The target was bacterial thioredoxin: MPTVELTKENFEQTVTGSEIVLIDFWTGWCGPCRMFGPVYEKAAERHQDIVFGKVDTEAQPELAGAFQISSIPTLMAVRDRTVLYAQPGALPPQALEELIARIRSVDMDDVHRQAATRAAERN

The starting antibody Fv, numbered sequentially along each chain, was: VH: QVQLVESGGGVVRPGRSLRLSCAASGFTVSDYDMNWVRQAPGKGLEWVAYIEKKSDRKYYRDSVKGRFTISRDDSKNTLYLQMNSLRTEDTAVYYCARTDDFETESKFNYYAMAVWGLGTTVTVSS VL: DIVMTQSPLSLSVTPGEPASISCRSSQSLQLSEGDSLLDWYLQKPGHSPQLLIYLASNRYSGVPDRFSGSGSGTEYTLKISRVEAEDVGVYYCMQHLELPLTFGQGTKLEIK

Predicted starting complex, target first:
Amino acid sequence: MPTVELTKENFEQTVTGSEIVLIDFWTGWCGPCRMFGPVYEKAAERHQDIVFGKVDTEAQPELAGAFQISSIPTLMAVRDRTVLYAQPGALPPQALEELIARIRSVDMDDVHRQAATRAAERN
Amino acid sequence: QVQLVESGGGVVRPGRSLRLSCAASGFTVSDYDMNWVRQAPGKGLEWVAYIEKKSDRKYYRDSVKGRFTISRDDSKNTLYLQMNSLRTEDTAVYYCARTDDFETESKFNYYAMAVWGLGTTVTVSS
Amino acid sequence: DIVMTQSPLSLSVTPGEPASISCRSSQSLQLSEGDSLLDWYLQKPGHSPQLLIYLASNRYSGVPDRFSGSGSGTEYTLKISRVEAEDVGVYYCMQHLELPLTFGQGTKLEIK
């Protein structure tokens, strides 16, 4: 099974244990979730270096609440423990591949430098 | 040929139970999402219950939740609707419907109720 | 629940003339990538419903090309370019964005 069910028990370990983690926030019956699920599963087969997680928001209300998920599906991308993408909506296959390519190309040194600068300015 | 045939309808008093059957031929019922949809006399269509392929998750409209149970028996290739605590407002023709999935140009799968049964009539009256 | 409202509820059309049926939803049925989760059904007299249009604009297999669907957001239209006798019946729109799946009230099409 290339996708991983995420729960409050394994979430932190999963996100910290891999360089890139995608997270599909979904729930029971949801038209767009049913359309997106197969796209997400096929992408997981193509990108075995990326963890493709799924959070059932009805089963995991604490996780959904922690990320303020207000509509489903929502796709989130985490790289080096930093959220780089979080948007509601289903992506068609080409758009998901383009997103993954963008996530892989991000200069993470620059991302972390900008985060450090913003934290310094607030203080 | 792909076909759905409902049976088990009848006339019953309020508070009684009925079990509807939907016999499938030409396809395997567990390979598809399945629905029950009803139509009261002279009225429009109303979705009642949904069962997902594979996962067997079940969903109901609020007015029947706790009273109706959708299920299937793969050995008989049959979908069921167990209707308990029947009320006069449950009077309707009941259809089973198969939800097919189709691939779009953008490569999504979409879902629509493409195959419908013949219907079976349930009358709940004092 | 998403409320689906059809208009007109009844129309009478001379054979060979066009017909148009509107369907409004209480919230957008359109996904961010553009697809609208709305289907059209026809129930001919004495028959079970049959699928005509899926995802707002796609004709189901075997449906004549005189049927077309359009719309986005909360407003959708089914058009019949030239009505024929076999088109008589009740037309329903349905949303499949979320449960409960909900239908419009129906539009009865008759021939003058």

Nothing was measured in a lab; the structures and the effect of every mutation were predicted.

Step 1 made VL H96Q in CDR-L3, where the histidine only grazed target W29 and G31. Scoring placed the mutation above the start in predicted binding, and the variant became the parent sequence. The glutamine kept those faint contacts and also brushed target R34, while VH Y50 lost its hydrogen bond to target W29. A flexible side chain may have fitted better than a ring, though the contacts hardly explained the gain.

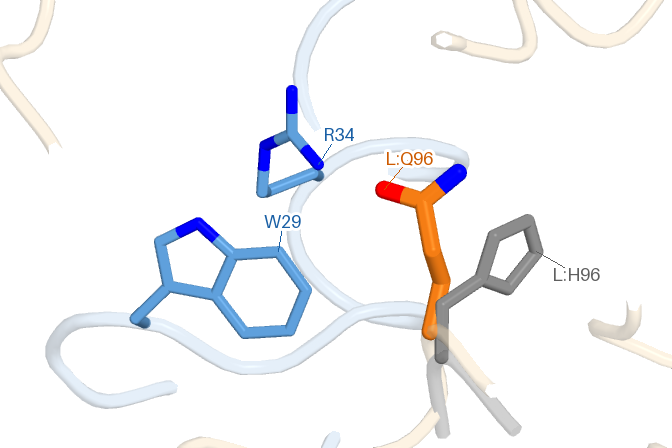
VL H96Q, with the old side chain in gray, the new one in orange, and target W29 and R34 in blue. In every panel, a dashed line is a polar contact in that particular model; a bond that most other predictions lack is treated as absent in the text.

Step 2, VH Y111F, removed the hydroxyl from a CDR-H3 tyrosine that lay against target R34. Compared with the parent sequence, the variant was predicted to bind more weakly. The phenylalanine still rested on that arginine. In the starting model the tyrosine had hydrogen-bonded to the backbone of target R34, so the hydroxyl may have mattered, although that bond was absent from the immediate parent.

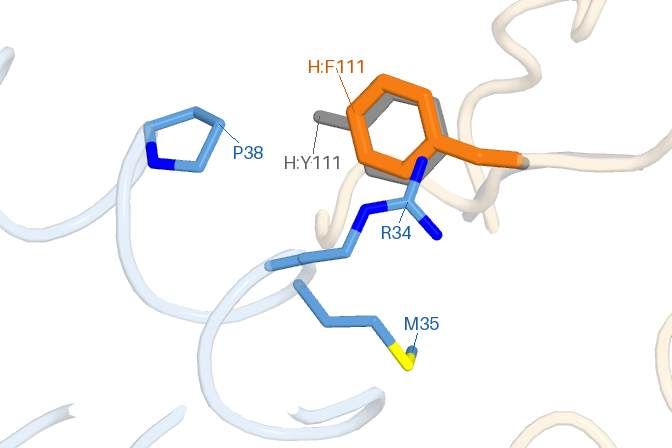
VH Y111F beside target R34, M35 and P38.

Step 3 made VH F108I in CDR-H3, where the phenylalanine nestled among target M35, V39, A90, L91 and P92. The mutation was a setback for predicted binding. Isoleucine only skimmed target M35, P92 and P93, and VH K107 came away from target P93. The smaller, branched side chain probably could not fill this hydrophobic patch. A new salt bridge from VH E103 to target K42 and packing of VH N109 against target P38 did not compensate.

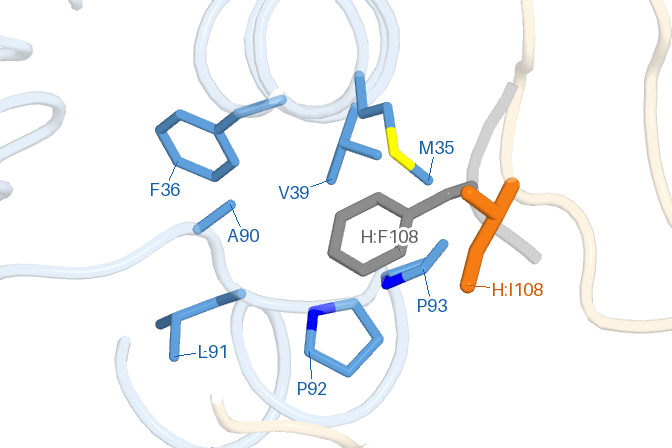
VH F108I with target M35, F36, V39 and A90 through P93.

Step 4, VL L37N, replaced a CDR-L1 leucine that covered target G31, P32 and M35. The prediction placed it far below the parent sequence. Of the three contacts, asparagine kept only target P32. Since the two side chains are similar in size, the likely cost lay in setting a polar amide against a nonpolar surface.

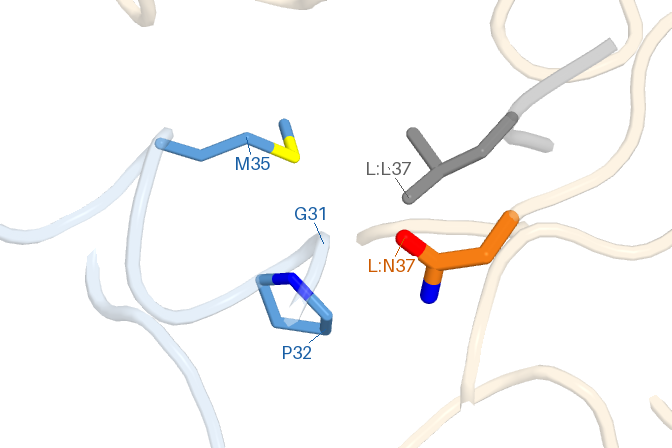
VL L37N facing target G31, P32 and M35.

Step 5 made VH N109R in CDR-H3, where the asparagine had slight contact with target M35 and P38. Variant and parent sequence were expected to bind about equally, so the parent stayed. The arginine settled against target P38, and VH F108 added target F36, but this extra packing brought no evident benefit.

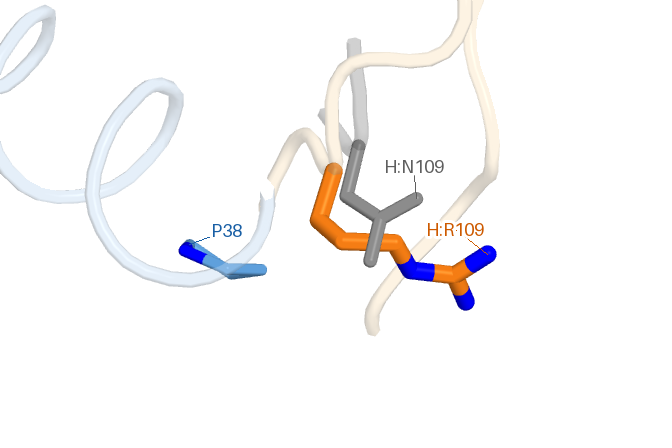
VH N109R next to target P38.

Step 6 combined VH Y59V in CDR-H2 with VL L97I and VL L99D in CDR-L3. VH Y59 had rested on target G28 and W29, and VL L99 on the same tryptophan. VL L97 had touched target P32 and shared a backbone hydrogen bond with target G31. Together the mutations were a large setback for modelled binding.

VH V59 had no lasting contact, whereas VL I97 kept the leucine's. VL D99 stayed on target W29, adding a backbone hydrogen bond to it and a salt bridge to target R34. However, VH D33 lost its own bridge to that arginine, and VH R57 brought a like charge near it while engaging target G28. VH Y50 also left target W29, and VL L37 left target G31. Lost aromatic packing and rearranged charges were plausible causes, but no single mutation could be blamed.

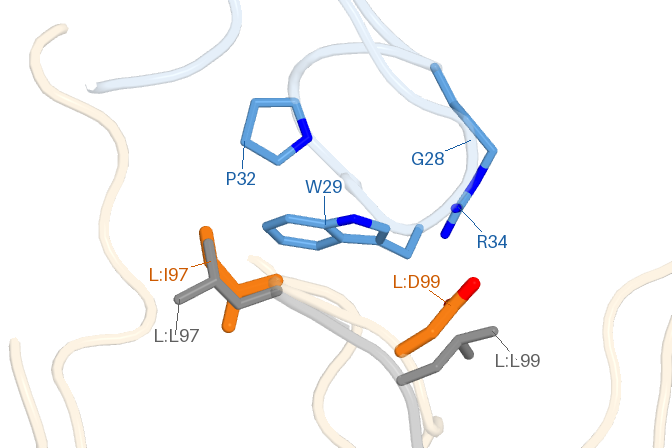
VL L97I and VL L99D with target G28, W29, P32 and R34.

Step 7, VH T99N, changed a CDR-H3 threonine that had no consistent contact with the target. Scoring put its predicted binding level with the parent sequence, and it was not kept. Asparagine did not reach the target either, which probably explained the tie. Elsewhere, VH Y50, F108 and N109 gained contacts with target W29, F36 and P38 respectively, while VL L37 lost target P32.

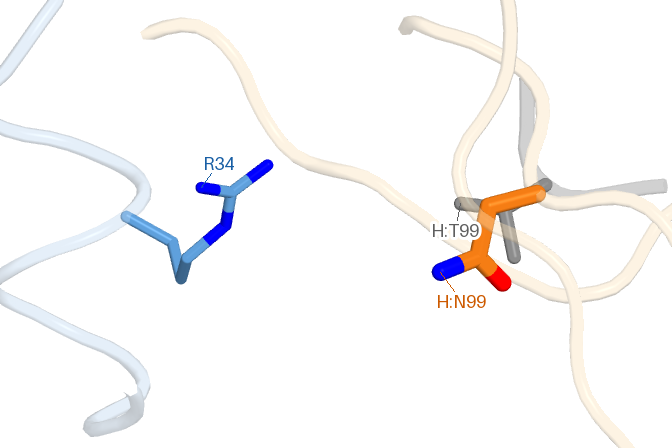
VH T99N shown with target R34.

Step 8 made VH Y50F in CDR-H2, where the tyrosine leaned on target W29 and hydrogen-bonded to target R34. The variant was predicted to bind much like the parent sequence, which was retained. Phenylalanine packed against both residues, suggesting that the hydroxyl was dispensable or that ring contact made up for it.

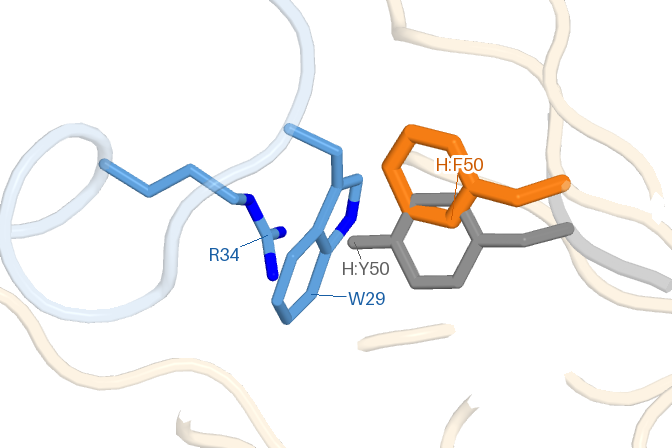
VH Y50F beside target W29 and R34.

Step 9, VL L97W, enlarged the CDR-L3 leucine that sat on target P32 and bonded backbone to backbone with target G31. The mutation improved predicted binding and joined the parent sequence. Tryptophan made the same two contacts, so no new partner explained the gain. Its broad ring may have covered the proline more fully, a pairing that is often favorable.

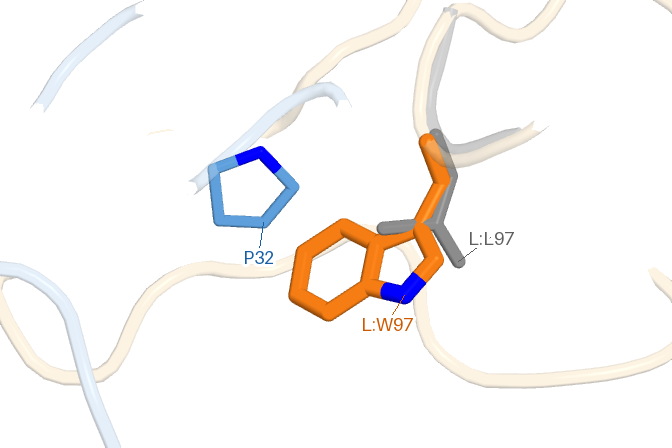
VL L97W against target P32.

Step 10 made VH S106I in CDR-H3, where the serine lay at the fringe of target P92 and P93. The computed ranking placed it below the parent sequence. Isoleucine touched the prolines just as lightly, leaving the loss unexplained by contacts. A bulky, branched residue may have suited the loop's shape less well.

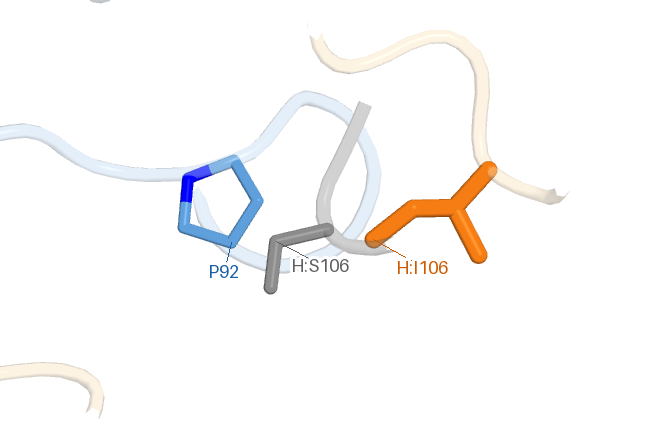
VH S106I near target P92, with the old binder laid onto the new pose.

Step 11, VL L31Y, replaced a CDR-L1 leucine that pressed against target P32 and M35. Relative to the parent sequence, the variant was expected to bind less tightly. Tyrosine kept both contacts and reached target A90, but VH F108 lost its contact with that alanine, while VH N109 gained one with target P38. The larger ring may have competed with VH F108 for the same surface.

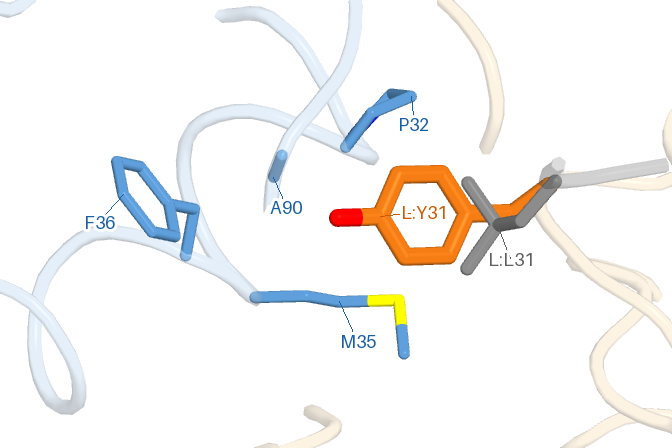
VL L31Y with target P32, M35, F36 and A90.

Step 12 made VL Q96M, replacing the glutamine that brushed target W29, G31 and R34. This was a neutral change for predicted binding and was not carried forward. Methionine packed more closely on target W29. The tie suggested that a flexible side chain of this length mattered more than the amide itself.

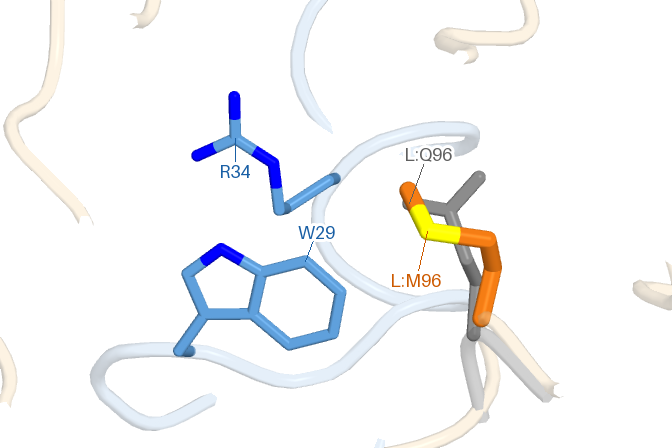
VL Q96M beside target W29 and R34.

Step 13, VH N109Y, returned to the asparagine that grazed target M35 and P38. The prediction placed it level with the parent sequence, which again stood. Tyrosine lay on target P38 and hydrogen-bonded to target K42. As with arginine, added contacts here counted for little, perhaps because they were exposed to solvent.

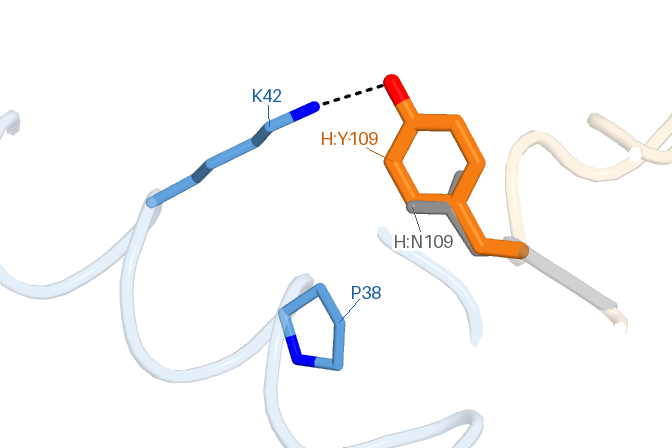
VH N109Y with target P38 and K42.

Step 14 combined VH Y59I, VH Y111Q and VL Q96W. VH Y59 had covered target G28 and W29, VH Y111 had lain against target R34 and bonded to its backbone, and VL Q96 had skimmed target W29, G31 and R34. The variant was predicted to bind more weakly than the parent sequence. VH I59 kept only target W29, VH Q111 hydrogen-bonded to target R34 without packing, and VL W96 rested on target W29. Losing two tyrosine rings may have outweighed the added tryptophan, but the effects could not be separated.

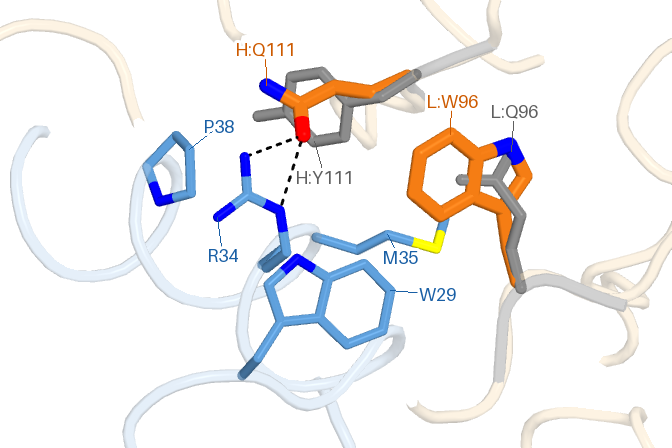
VH Y111Q and VL Q96W with target W29, R34, M35 and P38.

Step 15 combined VH T99E, VH K107G and VL L99F. The threonine had made no stable contact, the lysine had leaned on target P93, and the leucine on target W29. The set improved predicted binding, and all three mutations entered the parent sequence.

VH E99 formed a salt bridge with target R34, and VH G107 only grazed target V39 and P93. VL F99 packed against target W29 and R34 and made a backbone hydrogen bond with the tryptophan. VH Y59 gained hydrogen bonds to the backbone of target G28 and W29. VH Y50 left target W29 and traded its hydrogen bond to target R34 for packing, while VH Y111 stopped packing there. A second acid and a new ring around the arginine plausibly helped, though none of these mutations was tested alone.

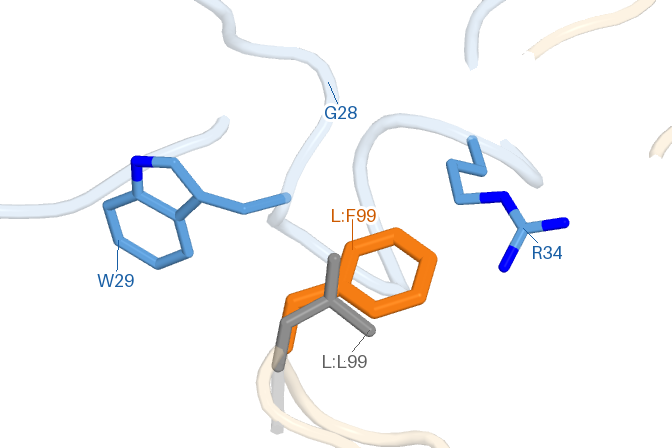
VL L99F with target G28, W29 and R34.

The best design carried VH T99E and K107G with VL H96Q, L97W and L99F, and ranked far above the start, with a confidently predicted interface. Its sequence was: VH: QVQLVESGGGVVRPGRSLRLSCAASGFTVSDYDMNWVRQAPGKGLEWVAYIEKKSDRKYYRDSVKGRFTISRDDSKNTLYLQMNSLRTEDTAVYYCAREDDFETESGFNYYAMAVWGLGTTVTVSS VL: DIVMTQSPLSLSVTPGEPASISCRSSQSLQLSEGDSLLDWYLQKPGHSPQLLIYLASNRYSGVPDRFSGSGSGTEYTLKISRVEAEDVGVYYCMQQWEFPLTFGQGTKLEIK

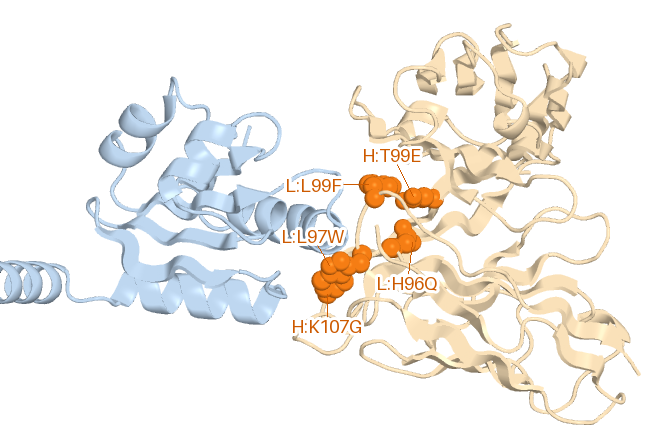
The whole final complex, with the target in pale blue, the binder in pale orange, and side chains that differ from the start as orange spheres.

Overall, the predictions favored nonpolar cover for target G31, P32 and M35, with leucines at VL 31 and 37 and tryptophan at VL 97, whose backbone bonded to target G31. The adjoining patch of target M35, V39 and A90 to P92 was best served by phenylalanine at VH 108. Around target W29 and R34, the preferred combination had aromatic rings at VH 50, VH 59 and VL 99, acids at VH 33 and 99, tyrosine at VH 111, and glutamine or methionine at VL 96.

The predictions argued against a polar amide at VL 37, a larger ring at VL 31, isoleucine at VH 106 or 108, and removing the VH Y111 hydroxyl. Replacing VH Y59 and placing an acid at VL 99 fared poorly too, but were tried only alongside other mutations. Reaching from VH 109 toward target P38 and K42 brought no predicted gain.